The target is an effector-associated domain-containing protein from the bacterium Methylobacterium frigidaeris, and the sequence used here may be a single domain of it. The binder is a nanobody (VHH) of 124 residues, numbered sequentially rather than by an antibody scheme. All structures and binding effects described here are computational predictions, with no experimental measurements behind them.

Target sequence: MGPSEPGTPHGRPSPDPVVILADLFPGGPSVTGIWERAGGDPSRLDASGDGNAQWRAALGKFRRGGGGANITAESLFAVVRDEYPKYSDLPALERALASLSPR

Starting nanobody: QVQLQESGGGLVQAGGSLRLSCAASEHLSSSTTWGWFRQAPGKEREFVAAIHRSYGSTYYADSVKGRFTISRDNAKRTQYLQMSSLKPEDTAVYYCAARSGFALPKYDEYYDYWGQGTQVTVSS

Modelled complex:
């Protein structure tokens, strides 16, 4: 992230939620049950690749509404916040997940 | 209140191996995560490895991947850190830690119970 000037007119970039989620859950969205806890369907997850690749695939499905009937930006965020209540970038993660929400 | 006790530390030559153990004084819930942290003189405490008691899932710091293996024996209320291919930079006090939750945090502020530490010294 560069200095706020002169980058302010382009807006401050939101952090990639994959980067945050893979840092907090490096085994991917299924390893400790996070996807299911958030209301998602773990059987729809692609288990290929490392945790970063798995999170990218999962959030791609999530954006298209394919992660399971009950997973939302809010429910996934709530599970993360409950496990990492002191994590300083929780507001940025919340915004990033909300921007991916399926319709 | 849970008490944690490490054992197995000592002096070892570079390239050698050690196995650390950590036992809990009472039964831990299924939602418990075990962790190991280490602190070298003059440095901040850093994450080494974590394992979830029930799921068995693990996570390792990059500096120890492929050389260290964390494991647990739930019947004995014990976790282990098998350290191989030891290097002088592995010299530190190693701390056993535990928390309630399903994640494997690499941040020490999320761990509620701590041992007193056991010294590992790797000579060149």

The site combines the target's helical residues D23, L24, I34, R37, V79 and E83 with its loop residues F25, P26, G27, V31, T32, Y84 and Y87. The starting nanobody meets it mainly through CDR3, where F102 and A103 lie against a partly hydrophobic patch around the target's F25. The binder's R99 and K106 form salt bridges with the target's E83 and D23, respectively, while Y59 in CDR2 rests on the target's P26. Each variant is built on the best design so far, called the baseline, and compared with it.

The swap L104Q, in CDR3, is computed to be strongly unfavorable. The leucine makes no consistent contact with the target in the starting design, yet with glutamine there the nanobody can no longer be placed with confidence. Direct contacts do not explain this, though a hydrophobic side chain may help hold the loop in shape.

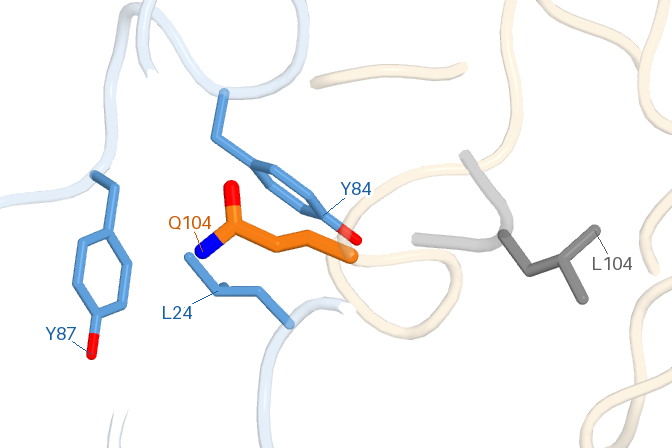
L104Q overlaid on the baseline pose near the target's L24, Y84 and Y87, with the old side chain in gray, the new one in orange and target residues in blue. These views use one predicted model apiece and draw its polar contacts as dashes; the text counts only contacts that most of the models share.

P105S, one position along, is computed to be favorable. Proline lies against the target's Y84, and serine keeps that contact while adding a hydrogen bond to it. The target's T32 also gains packing from the binder's H52 and a hydrogen bond with the backbone of F102. The new hydroxyl may help directly, and removing proline's constraint may let the loop settle better. P105S enters the baseline.

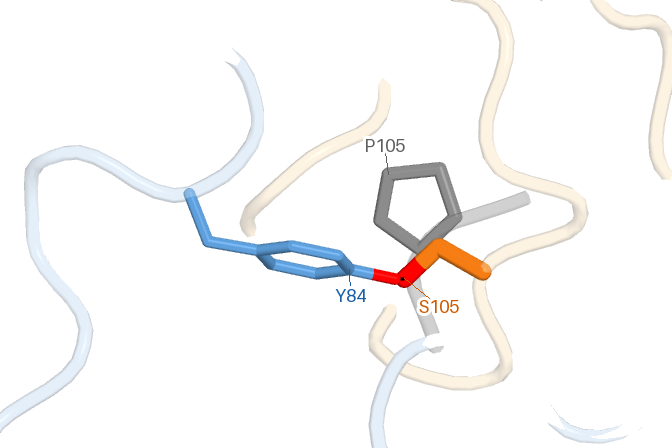
P105S beside the target's Y84.

On this background, L104V is computed to be strongly unfavorable. The binder's leucine now reaches the target's T32, whereas valine only grazes the target's P26. The contacts that H52 and F102 had gained with T32 also disappear. Valine is hydrophobic too, so its shorter reach or its branching next to the backbone is the likely problem.

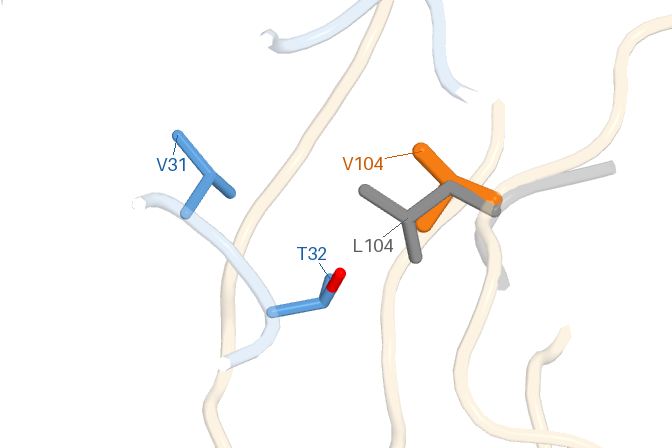
L104V with the target's V31 and T32.

G101I, also in CDR3, is computed to be highly unfavorable. Glycine only brushes the target's E83, and the isoleucine variant has no reliable binding pose. Glycine needs little room and adopts backbone angles that other residues resist, and either property could matter just ahead of F102.

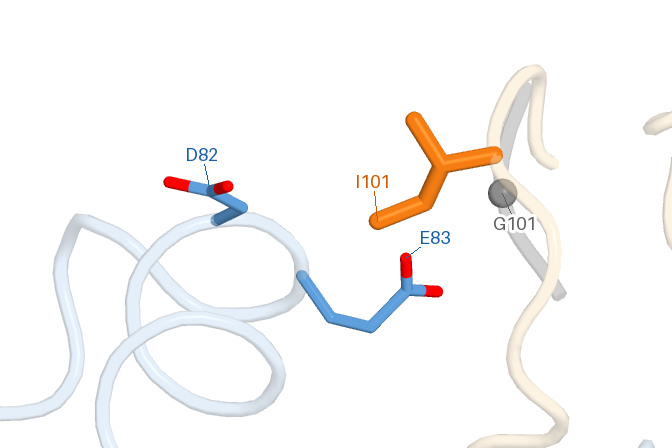
G101I overlaid on the baseline pose near the target's D82 and E83.

With G101R, the change is computed to be unfavorable. Arginine makes more contact than glycine, lying against the target's E83 and hydrogen bonding to the backbone of D82. However, the neighboring F102 loses its packing on the target's F25 and its backbone hydrogen bond to T32. The added contacts appear to come at the cost of a well-seated phenylalanine.

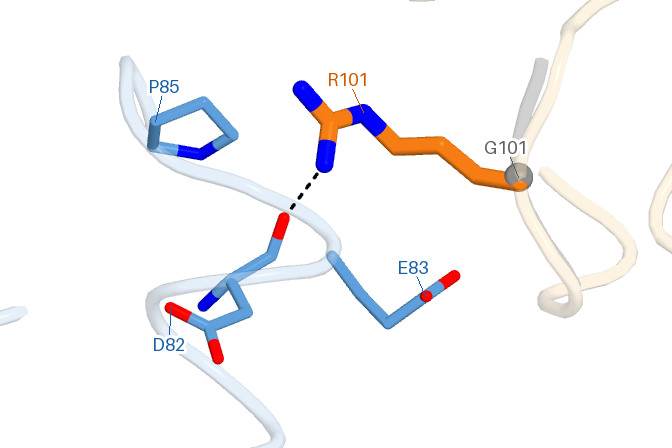
G101R with the target's D82, E83 and P85.

The pair R53W+K106I is computed to be strongly unfavorable. R53, in CDR2, has no persistent target contact, while K106, in CDR3, forms a salt bridge with the target's D23. The variant cannot be positioned reliably. Losing the charge pair is a plausible cause, but this comparison cannot separate it from the effect of a bulky tryptophan.

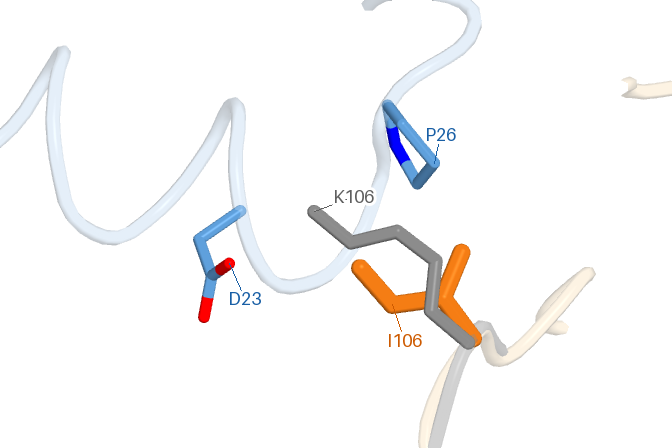
K106I overlaid on the baseline pose near the target's D23 and P26.

W34M+Y110F is computed to be very unfavorable, and no dependable pose remains. In the baseline, Y110 of CDR3 lies on the target's Y84 and hydrogen bonds to the backbone of Y87. Phenylalanine retains the ring but lacks the hydroxyl. W34, in CDR1, has no stable target contact but could support the nanobody's own structure, so either swap may be responsible.

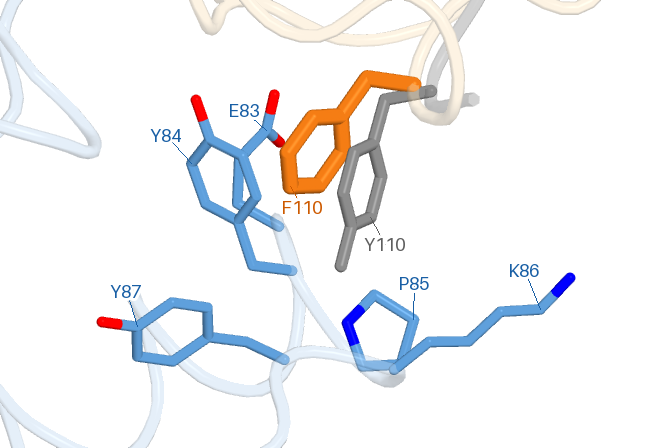
Y110F overlaid on the baseline pose near the target's E83, Y84, P85, K86 and Y87.

F102L is computed to be strongly unfavorable. The binder's phenylalanine nestles among the target's F25, T32, I34, R37, V79 and E83, and its backbone hydrogen bonds to T32 and E83. With leucine, the model finds no convincing placement. The patch seems to need more than hydrophobicity, since a broad, flat ring can span surfaces that a smaller, branched side chain cannot.

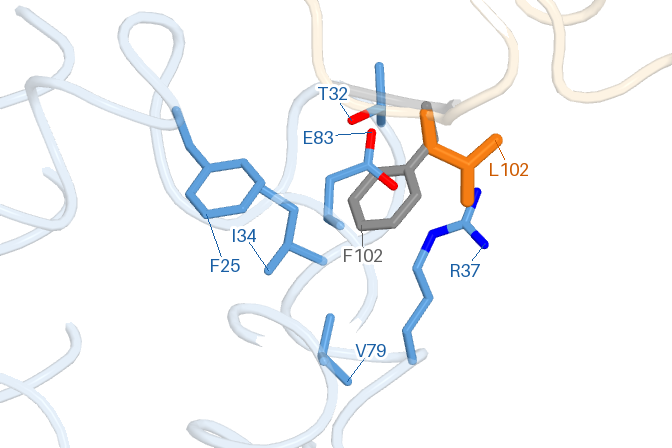
F102L overlaid on the baseline pose among the target's F25, T32, I34, R37, V79 and E83.

Back at position 101, G101D is computed to be highly unfavorable. Glycine's faint contact with the target's E83 gives way to an uncertain pose. Aspartate would put a negative charge near the target's acidic D82 and E83, but repulsion cannot be the whole story, because neutral and positive replacements also fall short. The position probably favors having no side chain, with flexible, positive arginine the least disruptive alternative tried.

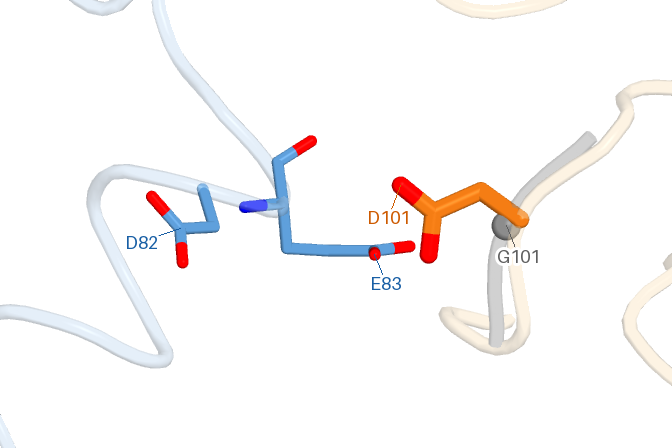
G101D overlaid on the baseline pose near the target's D82 and E83.

Combining two CDR3 swaps, S105T+Y110R is computed to be strongly unfavorable. Both original residues touch the target's Y84, with S105 hydrogen bonding to it and Y110 to the backbone of Y87. Threonine adds a methyl group, and arginine replaces an aromatic ring with a long, charged chain. Either could upset the fit around Y84 and account for the lack of a well-defined pose.

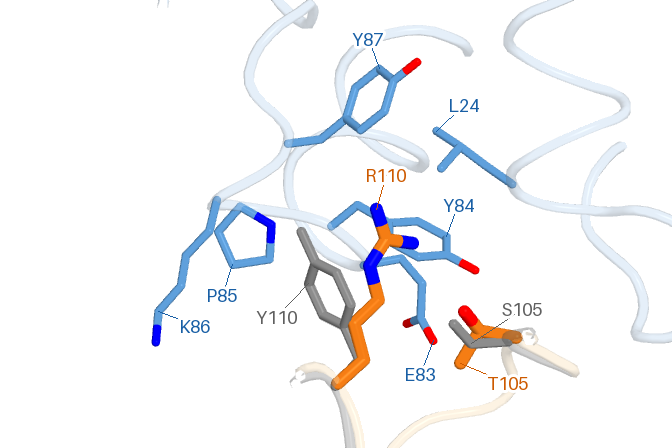
S105T+Y110R overlaid on the baseline pose near the target's L24, E83, Y84, P85, K86 and Y87.

Y107N, in CDR3, is computed to be very unfavorable. Tyrosine both hydrogen bonds to the target's D23 and packs against it, whereas the asparagine variant has no trustworthy pose. Asparagine can also donate a hydrogen bond, which suggests that the reach or packing surface of a ring matters as well.

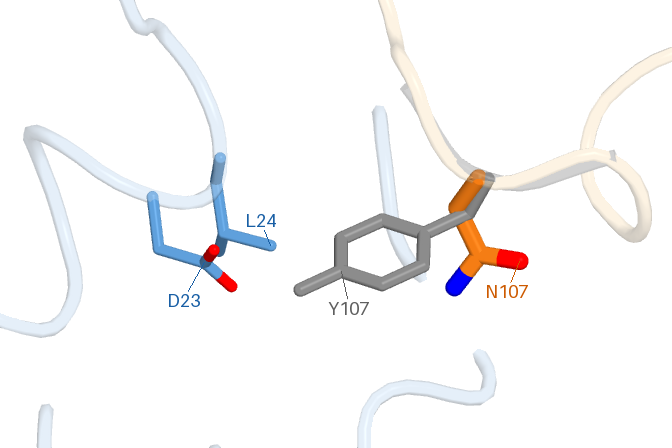
Y107N overlaid on the baseline pose near the target's D23 and L24.

For S57K+S105E, the effect is computed to be strongly unfavorable. The binder's S57, in CDR2, touches the target's V31 and hydrogen bonds to its backbone, while S105 engages the target's Y84. Both small side chains become long, charged ones, and the placement turns uncertain. Crowding or a poorly accommodated charge at either position could explain this.

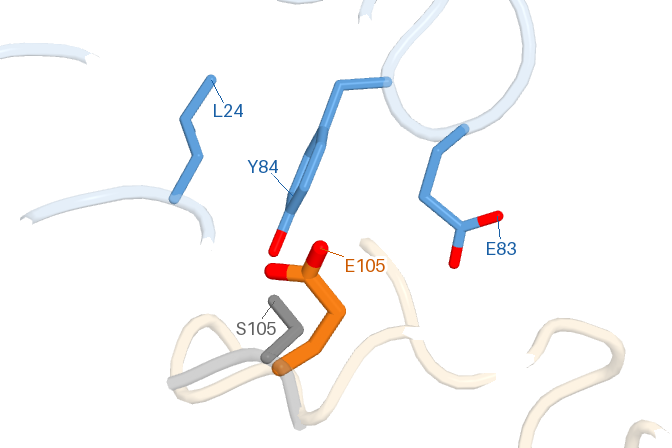
S105E overlaid on the baseline pose near the target's L24, E83 and Y84.

Y110L is computed to be highly unfavorable. Leucine offers neither the ring that rests on the target's Y84 nor a hydroxyl to reach the backbone of Y87, and no clear pose emerges. Because this swap is made alone, it shows that the prediction is sensitive to position 110 itself, though not which feature of tyrosine matters more.

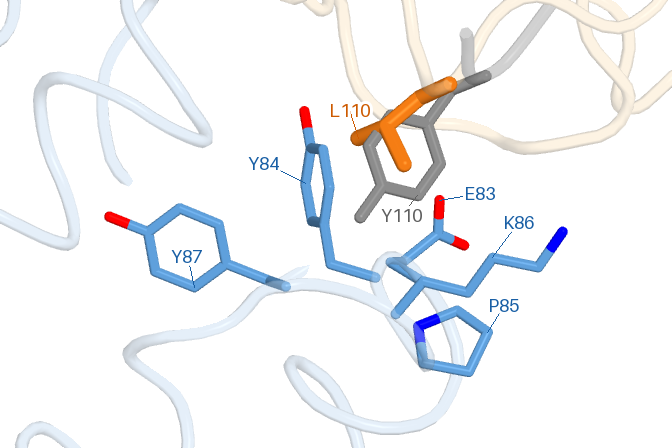
Y110L with the target's E83, Y84, P85, K86 and Y87.

Y107H is computed to be favorable. Like tyrosine, histidine packs against the target's D23 and hydrogen bonds to it, while elsewhere the backbone of F102 loses its bond to the target's T32. These contacts do not explain the gain. A compact ring with a hydrogen bond donor may simply fit the aspartate better, preserving a surface that asparagine lacks. The baseline now carries P105S+Y107H.

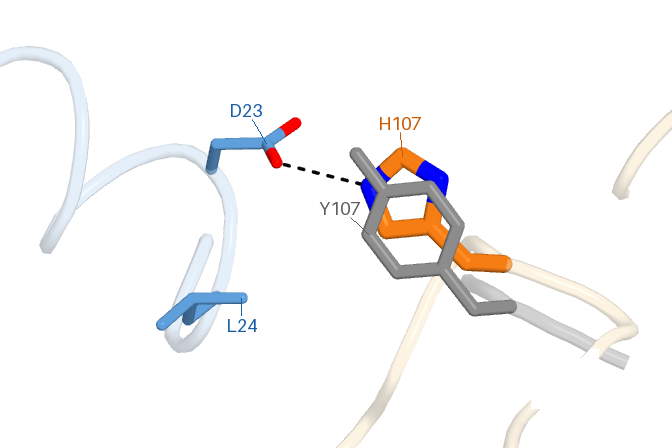
Y107H with the target's D23 and L24.

Made on its own, K106I is computed to be strongly unfavorable. Lysine pairs with the target's D23 and lies along P26. Isoleucine could offer nonpolar contact to the proline but has no charge for the aspartate, and the nanobody loses its defined placement. This swap can therefore do the damage without R53W, probably by removing the salt bridge.

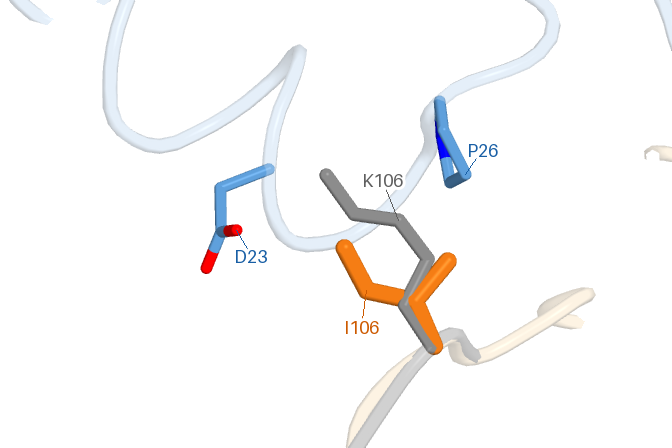
K106I overlaid on the baseline pose near the target's D23 and P26.

The CDR3 swap R99S is computed to be very unfavorable. Arginine forms a salt bridge with the target's E83 and a hydrogen bond to its backbone. Serine, short and neutral, makes no lasting contact, and the nanobody adopts a different pose. The charge pair likely helps orient the binder on the site.

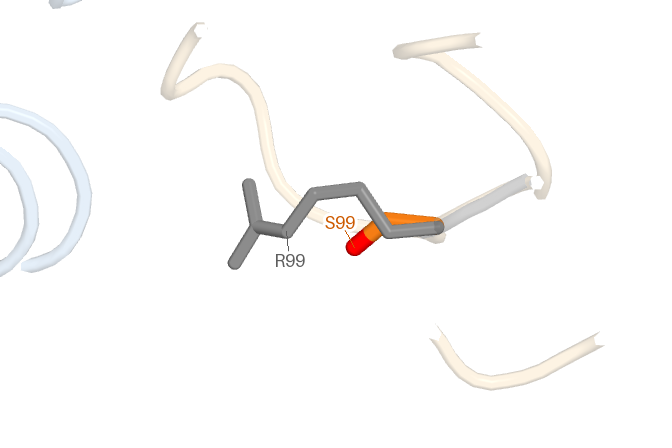
R99S with the baseline binder overlaid on the new pose, where no target residue is near enough to be drawn.

Repeated with H107 in place, L104V is computed to be unfavorable. Leucine's packing on the target's T32 gives way to glancing contacts with L24, P26, V31 and T32. The binder's F102 regains its backbone bond to T32, and K106 and H107 add contacts with the target's D23. However, F102 stops packing on T32, and R99 loses its bond to the backbone of E83. The penalty is smaller than before, but leucine's shape appears preferable on both backgrounds.

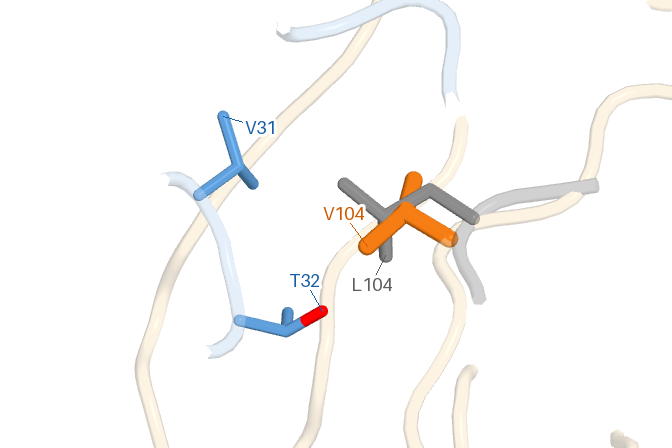
L104V beside the target's V31 and T32.

In CDR2, Y55G is computed to be strongly unfavorable. Tyrosine rests on the target's T32, whereas with glycine the nanobody takes another pose and this position just skims the target's N70. Removing the side chain may take away a supporting contact, loosen the loop, or both.

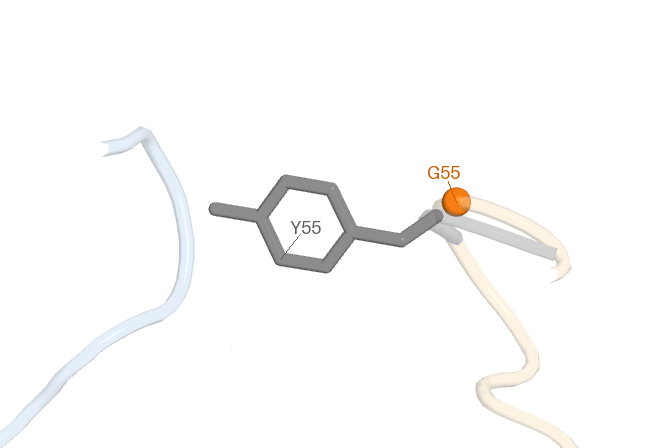
Y55G with the baseline binder overlaid on the new pose, where no target residue is near enough to be drawn.

T33V+Y55E is computed to be favorable. The binder's position 33, in CDR1, makes no regular target contact with either residue, and E55 packs on the target's T32 as tyrosine does, so an aromatic ring seems unnecessary there. F102 recovers its backbone bond to T32, and L104 gains packing on the target's V31. Meanwhile, S57 loses its contacts with V31, and R99 its bond to the backbone of E83. Neither swap can be credited individually, and both join the baseline.

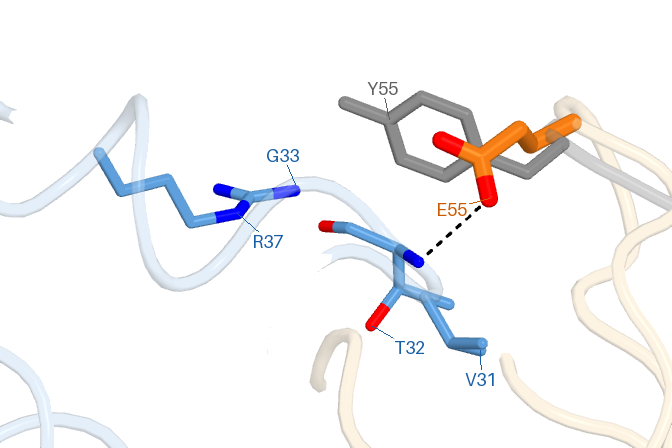
Y55E with the target's V31, T32, G33 and R37.

The best design overall carries T33V+Y55E+P105S+Y107H. It is computed to be much more favorable than the starting nanobody, and its interface is predicted with confidence.

Final nanobody: QVQLQESGGGLVQAGGSLRLSCAASEHLSSSTVWGWFRQAPGKEREFVAAIHRSEGSTYYADSVKGRFTISRDNAKRTQYLQMSSLKPEDTAVYYCAARSGFALSKHDEYYDYWGQGTQVTVSS

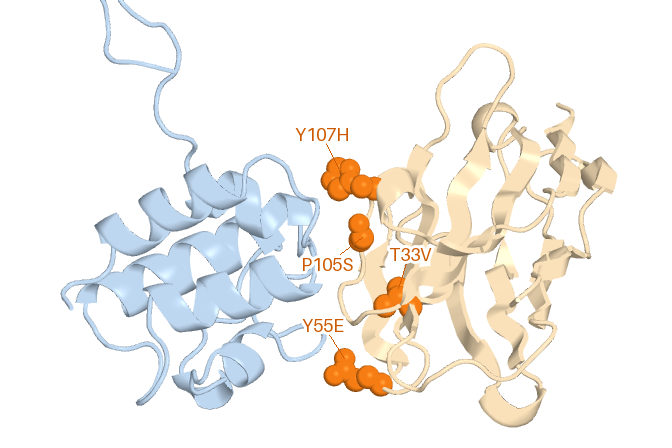
The complete final complex, with the target in pale blue, the binder in pale orange and side chains that differ from the start as orange spheres.

For this target, the predictions favor an interface carried by CDR3. At its center, the binder's F102 supplies an aromatic ring for the patch formed by the target's F25, I34, R37 and V79, and the backbones of F102 and A103 hydrogen bond to the target's E83. Glycine is preferred at binder position 101, and leucine at 104, against the target's V31 and T32. The target's acidic residues favor long, positive partners, R99 for E83 and K106 for D23, with a hydrogen-bonding ring at 107, where histidine fares best. Against the target's Y84, the preferred residues are a small, polar serine at 105 and tyrosine at 110. CDR2 adds support, with Y59 on the target's P26 and G27, and with H52 and a side chain at 55, glutamate in the best design, on the target's T32.

The predictions argue against removing either salt bridge, giving up the rings at binder positions 102, 107 or 110, adding a side chain at 101, making 104 shorter or polar, or reducing 55 to glycine. They also caution against judging a swap by its own contacts, since a new hydrogen bond can accompany a poorer fit next door, and a residue that hardly touches the target can still be hard to replace.